User: The target is a toxin from Sphingomonadales, with this sequence: MSFKGQNVDLTLAVEEDLAEIWRYSFDRWGIKKADSYFDNLVACCEKIGDCGVRSKATEGLPLGVEVMRCQEHYIFFMPDDRSIILAILHGSMDMLHHVKDRL

The starting binder is a nanobody: EVQLQESGGGLVQAGGSLRLSCAASGRTDSIRIMGWFRQAPGKEREFVAEIFWSGGSTYYADSVKGRFTISRDNAKNTVYLQMNSLKPEDTAVYYCAAGSGGSLPYRYWGQGTQVTVSS

Predicted structure:
Amino acid sequence: MSFKGQNVDLTLAVEEDLAEIWRYSFDRWGIKKADSYFDNLVACCEKIGDCGVRSKATEGLPLGVEVMRCQEHYIFFMPDDRSIILAILHGSMDMLHHVKDRL
Amino acid sequence: EVQLQESGGGLVQAGGSLRLSCAASGRTDSIRIMGWFRQAPGKEREFVAEIFWSGGSTYYADSVKGRFTISRDNAKNTVYLQMNSLKPEDTAVYYCAAGSGGSLPYRYWGQGTQVTVSS
Repeated sequence: MSFKGQNVDLTLAVEEDLAEIWRYSFDRWGIKKADSYFDNLVACCEKIGDCGVRSKATEGLPLGVEVMRCQEHYIFFMPDDRSIILAILHGSMDMLHHVKDRL
Repeated sequence: EVQLQESGGGLVQAGGSLRLSCAASGRTDSIRIMGWFRQAPGKEREFVAEIFWSGGSTYYADSVKGRFTISRDNAKNTVYLQMNSLKPEDTAVYYCAAGSGGSLPYRYWGQGTQVTVSS
């Protein structure tokens, strides 16, 4: 099932985030774990589109931006009828800086 | 379904060059990303390079950066891997792979082409 047809949109930058995460997992744990971790991230993005997720306001985030934890990553999005995923970042990254660069 | 066909593999002396091609056919409108992987005897398959269909962003494994270039020809639904300054360590079966915007970044795989770099 494609992301198209859900109430969520992925930017090209987020497609690159997902590919980078997949490559990292592939290099370390092989294709099976990389695919599984990737599929779970996709499922989290779909939940954001369904408006069924619990989001947290994080201090320092730009107005209108929310965050959801998914596995070891954080998904940043702007909620709307069709929510927009802005970034998918590892918890060890400077997340605030990266999110602001995507606005 | 998408089908991928690699070509251009062969035997080459160290320091030489080869260009691999991967032609995509079938439902090519679904492709979002194409890439190259390789597998040397007794080793795990490893990432080499990728190119995004939209925007044309590219990424390379550290071991090939500066020597290999991935590119695409929109009219032919084909990606290329230009391999320069080849080393014996580059000897492997090279696989083309493609992904859609769906649940897997690399759903489709070619059968592979052998590259052998002699010293």

What is its site on the toxin like?

Model: The site is mostly helical. The toxin's Ala19, Trp22, Phe26 and Phe38 offer a hydrophobic surface, alongside acidic Glu15, Glu16, Asp35 and Asp39 and basic Arg23. Numbering is sequential along each chain, not by an antibody scheme. All structures and binding effects here, however plausible, are predictions rather than measurements.

User: What do G102S and P105V do to the nanobody?

Model: They make predicted binding much weaker. In the starting CDR3, Pro105 rests against the toxin's Trp22 and Phe38, while Gly102 grazes its Met1, Phe3 and Val42. The variant cannot be placed reliably, so contacts cannot explain the loss. The starting design remains the current lead.

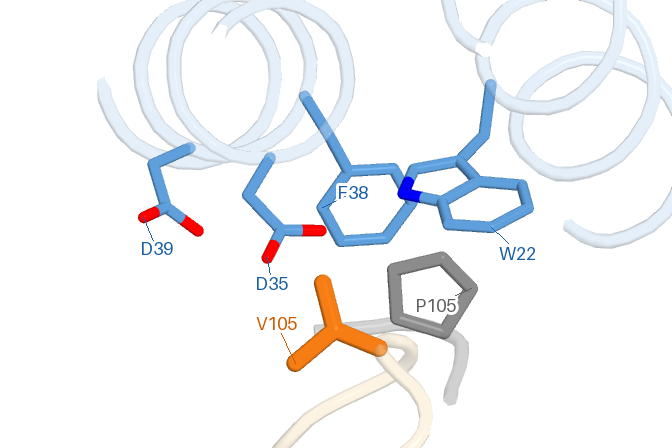
P105V is shown with toxin Trp22, Asp35, Phe38 and Asp39, the old side chain in gray, the new in orange and toxin residues in blue. Only one of the repeated predictions is pictured each time, with dashes for its possible hydrogen bonds; only those that persist from model to model count as bonds in the text.

User: What about E50V with F52Y, in CDR2?

Model: This variant is expected to be a far weaker binder. In the current lead, Glu50 forms a salt bridge with toxin Arg23, and Phe52 covers toxin Glu16 and Ala19. No dependable arrangement emerges after the edits. Valine cannot keep the salt bridge, which may contribute.

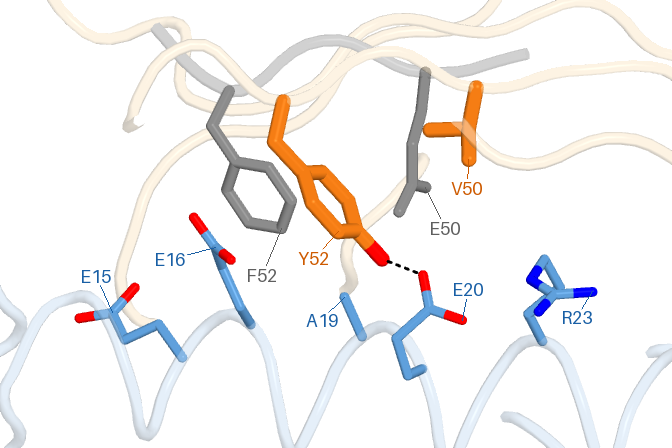
F52Y and E50V appear with toxin Glu16, Ala19 and Arg23.

User: And R32Y with L104Y?

Model: Predicted binding is stronger, and this becomes the current lead. In CDR1, position 32 trades a salt bridge with toxin Glu15 for contact with toxin Met1. Tyr104 keeps leucine's contact with toxin Asp35 and also reaches toxin Phe38. Aromatic packing may help, though either edit could be responsible.

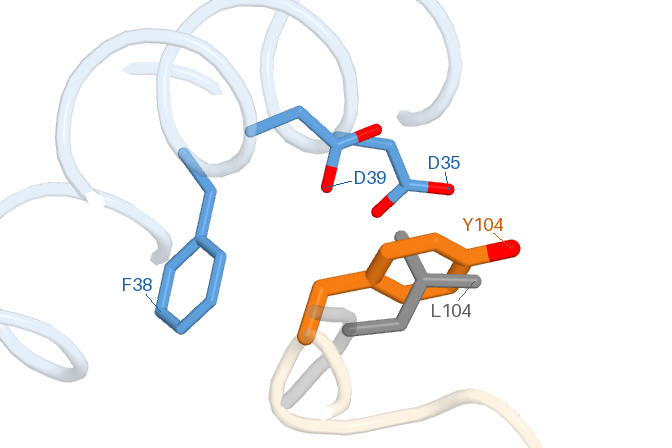
L104Y is drawn beside toxin Asp35, Phe38 and Asp39.

User: How do G102Y and P105S fare?

Model: The variant is expected to be a weaker binder than the current lead. Tyr102 finds no consistent partner, while Ser105 still meets toxin Trp22 and Phe38. Binder Tyr104 shifts from the toxin's Asp35 to its Phe3 and Leu10, and binder Arg107 gains a salt bridge with toxin Asp39. A small polar serine may suit the aromatic patch poorly.

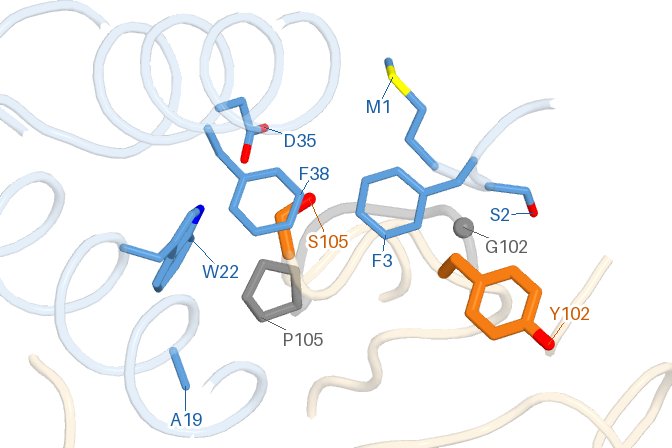
P105S and G102Y appear with toxin Met1, Phe3, Trp22 and Phe38.

User: What happens with S54D and Y104S?

Model: Predicted binding is essentially unchanged, so the current lead stays. Asp54 only brushes toxin Leu12, which Ser54 sits against. Ser104 hydrogen-bonds to toxin Asp35 and still contacts toxin Phe38, so a polar bond may compensate for the missing ring.

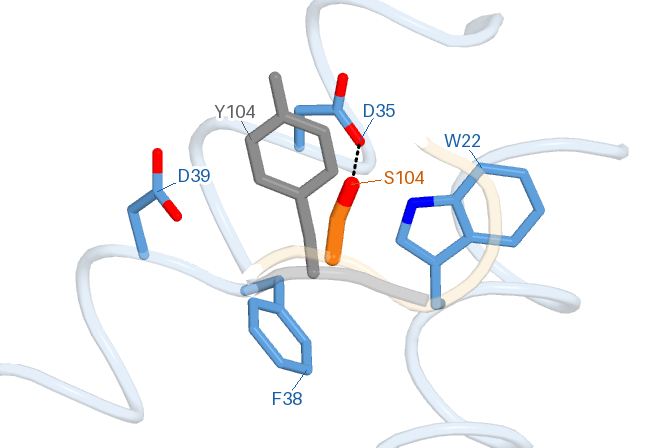
Y104S is shown with toxin Trp22, Asp35, Phe38 and Asp39.

User: And S103I with P105A?

Model: This pair gives much weaker predicted binding. Ser103 lightly touches toxin Met1 and Phe38, and Ile103 skims only the latter. Ala105 retains proline's partners, toxin Trp22 and Phe38. Alanine offers them less surface, but the contacts do not explain so large a drop.

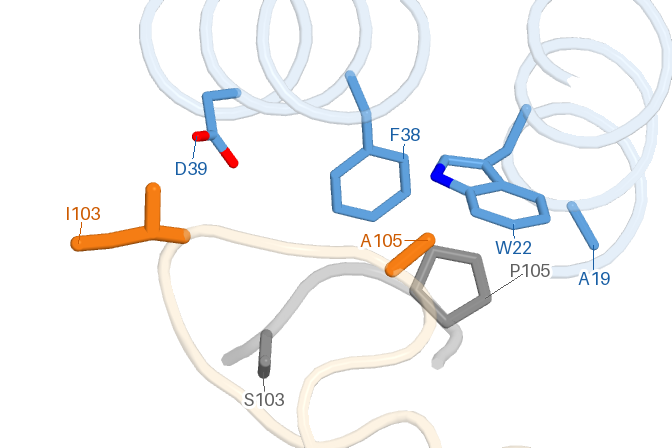
P105A and S103I are drawn with toxin Ala19, Trp22, Phe38 and Asp39.

User: What about Y32M and Y59K?

Model: The result is expected to be a much weaker binder. Tyr59 lies against toxin Arg23, and Lys59 puts a positive charge beside that arginine, suggesting repulsion. Met32 gives up toxin Met1 and only grazes toxin Glu15. Binder Trp109 also loses toxin Ile31, although Tyr104 gains a hydrogen bond to toxin Asp39.

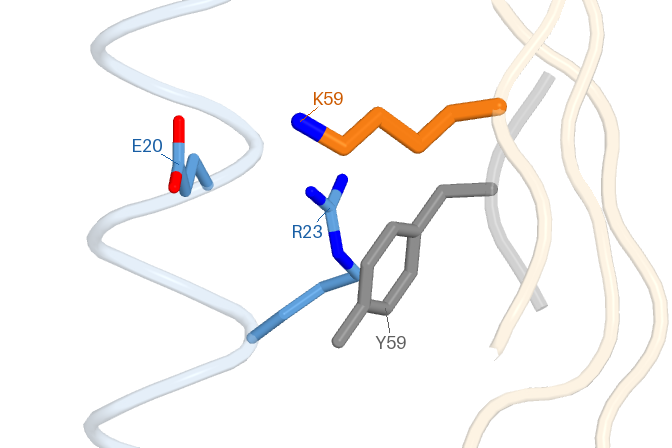
Y59K appears beside toxin Glu20 and Arg23.

User: How does F52I with P105V compare?

Model: Predicted binding is far weaker. In the current lead, Phe52 spans toxin Glu15, Glu16 and Ala19, and Pro105 meets toxin Trp22 and Phe38. The variant has no trustworthy placement. Both replacements branch near the backbone and may fit these helical surfaces poorly.

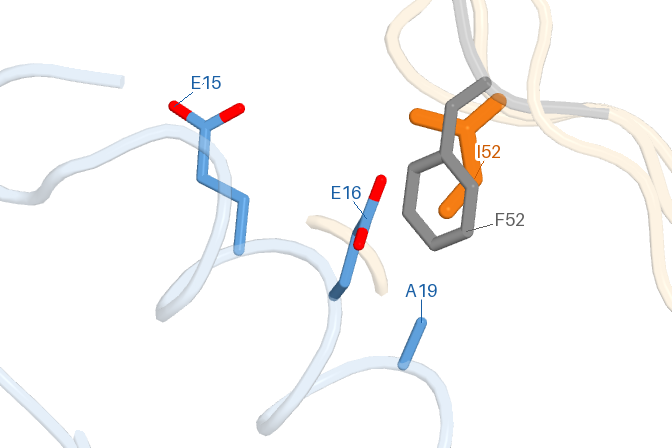
F52I is shown with toxin Glu15, Glu16 and Ala19.

User: And F52Y with G102N?

Model: That variant is expected to be a weaker binder. Tyr52 keeps the toxin's Glu16 and Ala19 but loses its Glu15. Asn102 reaches further than glycine, contacting the toxin's Phe3 and Val42 and hydrogen-bonding to its Glu46. The added hydroxyl, or the loss of glycine's flexibility, may outweigh those gains.

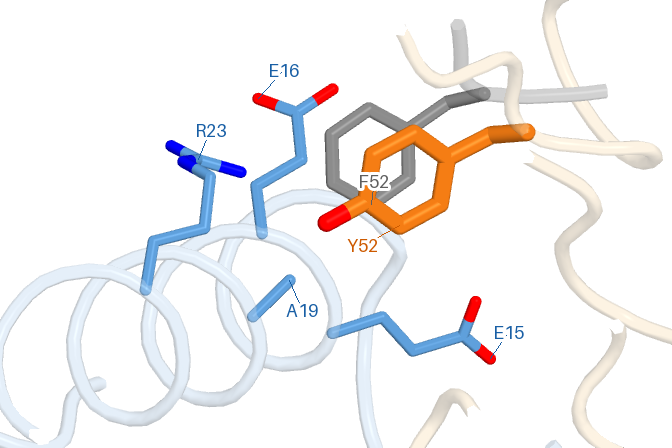
F52Y is drawn with toxin Glu15, Glu16, Ala19 and Arg23.

User: What do F52W and Y59D do?

Model: They leave predicted binding much weaker. The edits replace the ring over toxin Glu15, Glu16 and Ala19 with a larger one and remove the ring against toxin Arg23. Aspartate could in principle pair with arginine, but the modelled complex is too uncertain to show new contacts.

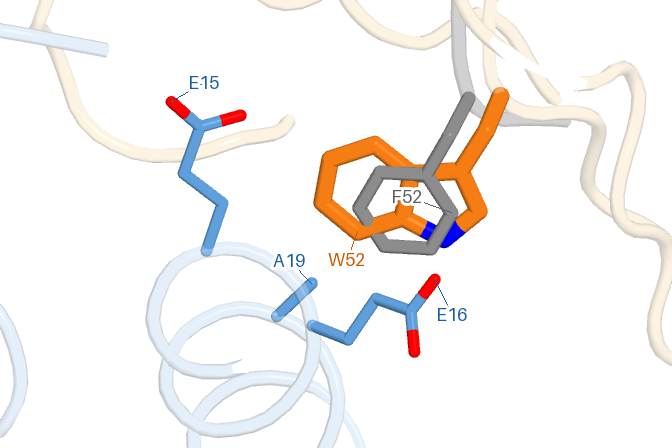
F52W appears with toxin Glu15, Glu16 and Ala19.

User: What about S57R with P105R?

Model: This is expected to be a far weaker binder. In the current lead, Ser57 hydrogen-bonds to toxin Glu16, and Pro105 sits on toxin Trp22 and Phe38. The variant cannot be positioned with confidence, but burying a charge against those rings would plausibly be costly.

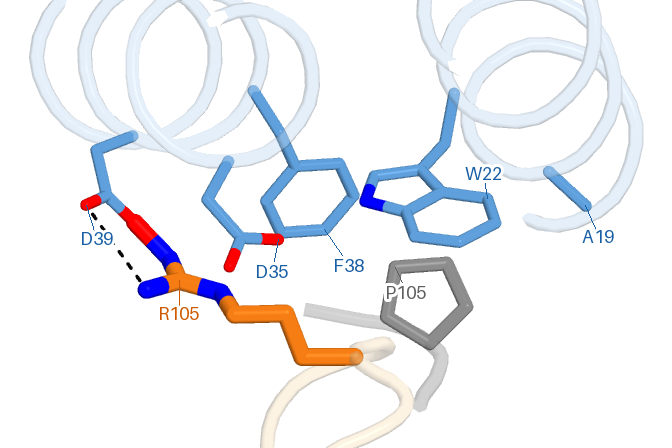
P105R is shown with toxin Ala19, Trp22, Asp35 and Phe38.

User: And S57R with P105L?

Model: Predicted binding is stronger, making this the current lead. Arg57 replaces serine's hydrogen bond to toxin Glu16 with a salt bridge. Leu105 keeps the toxin's Trp22 and Phe38 and adds its Ala19. Binder Tyr104 loses toxin Phe38 but gains a backbone hydrogen bond to toxin Asp39. Only position 105 differs from the previous variant, so leucine is favored over arginine there, probably because the patch is hydrophobic.

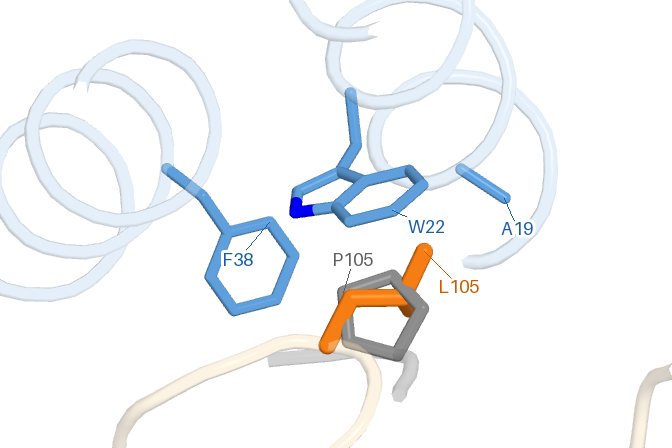
P105L is drawn beside toxin Ala19, Trp22 and Phe38.

User: How do R57W and Y104N fare?

Model: Together they give weaker predicted binding. Trp57 still touches toxin Glu16 but cannot form a salt bridge, a likely cost. Asn104 keeps toxin Asp35 and the backbone bond to toxin Asp39, while losing tyrosine's packing against the latter. Binder Tyr32 gains contact with toxin Glu15.

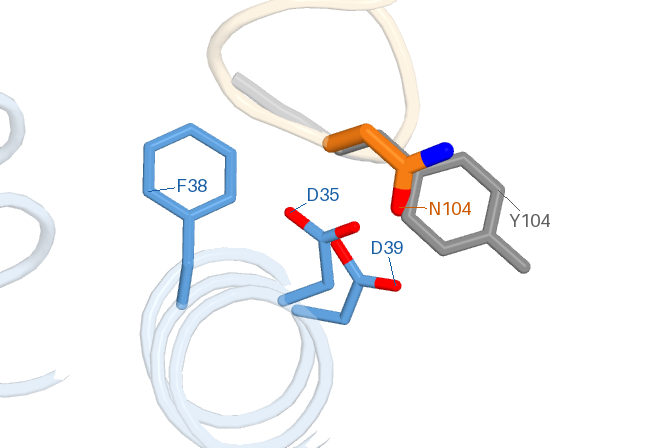
Y104N appears with toxin Asp35, Phe38 and Asp39.

User: What happens with Y59I and S103K?

Model: The variant is expected to be a stronger binder and becomes the current lead. Ile59 lies against toxin Arg23, as tyrosine does. Lys103 settles against toxin Asp39, which serine hardly reaches. Its charge may suit that acidic region, although no salt bridge appears and neither edit is isolated. Binder Tyr32 picks up toxin Glu15, while Tyr104 lets go of toxin Asp39.

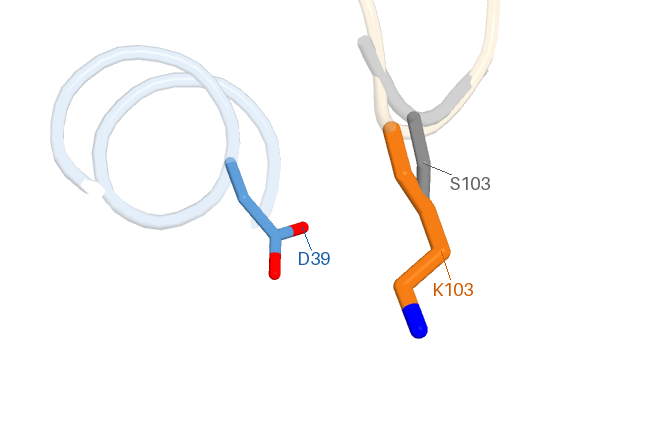
S103K is shown beside toxin Asp39.

User: And I33M with R57G?

Model: Predicted binding is weaker. Either side chain at 33 only skims toxin Ala19. Gly57 loses the salt bridge to toxin Glu16 and makes no lasting contact, which seems the likelier cause.

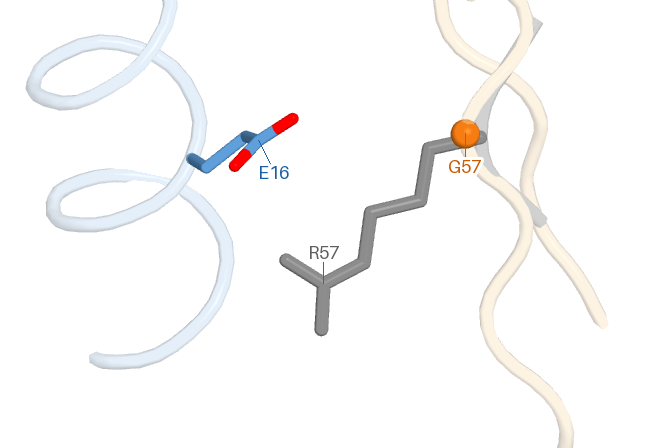
R57G is drawn with toxin Glu16.

User: What about F52N and I59Y?

Model: This variant is expected to be a much weaker binder. Asn52 merely brushes toxin Leu12 and Glu16, whereas phenylalanine covers toxin Glu15, Glu16 and Ala19. Binder Tyr32 also loses toxin Glu15. Tyr59 keeps contact with toxin Arg23 and is present in earlier leads, so losing the ring at 52 probably matters more.

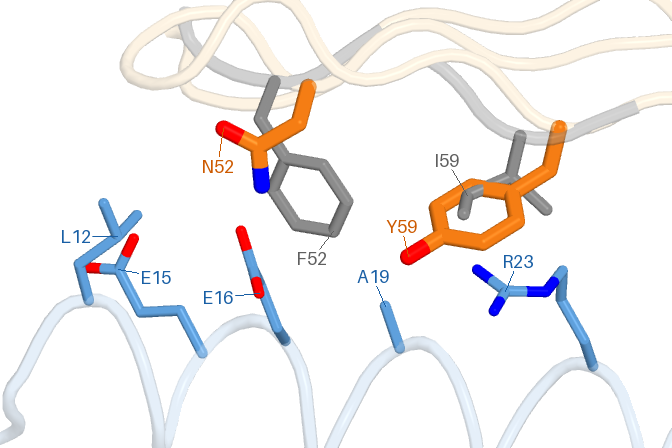
F52N and I59Y appear with toxin Leu12, Glu15, Glu16, Ala19 and Arg23.

User: Which design is best overall, and what does this toxin want from a binder?

Model: The best carries R32Y, S57R, Y59I, S103K, L104Y and P105L. Its interface is confidently modelled, and it is expected to be a much stronger binder than the start. Its sequence is: EVQLQESGGGLVQAGGSLRLSCAASGRTDSIYIMGWFRQAPGKEREFVAEIFWSGGRTIYADSVKGRFTISRDNAKNTVYLQMNSLKPEDTAVYYCAAGSGGKYLYRYWGQGTQVTVSS

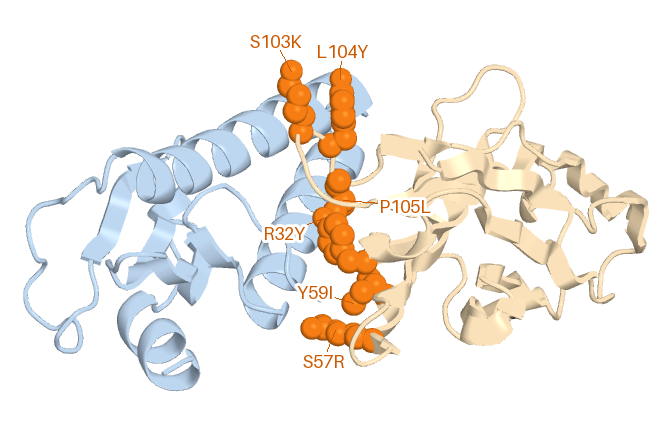
The whole final complex shows the toxin in pale blue and the nanobody in pale orange, with side chains that differ from the start as orange spheres.

The predictions favor hydrophobic cover for the toxin's Ala19, Trp22, Phe26 and Phe38, supplied by binder Leu105 and Tyr106 and framework Phe37 and Phe47. They also favor binder Phe52 across toxin Glu15, Glu16 and Ala19. Around these, they favor complementary charges: Glu50 for toxin Arg23, Arg57 for toxin Glu16, and possibly Lys103 near toxin Asp39. Binder position 59 suits an uncharged packing residue such as isoleucine or tyrosine, while 104 appears more tolerant.

They disfavor replacing the binder's Phe52 or Gly102, removing Arg57, putting either charge at 59, or placing serine, alanine, valine or arginine at 105. Because the edits come in pairs, these preferences for single positions remain largely inferences.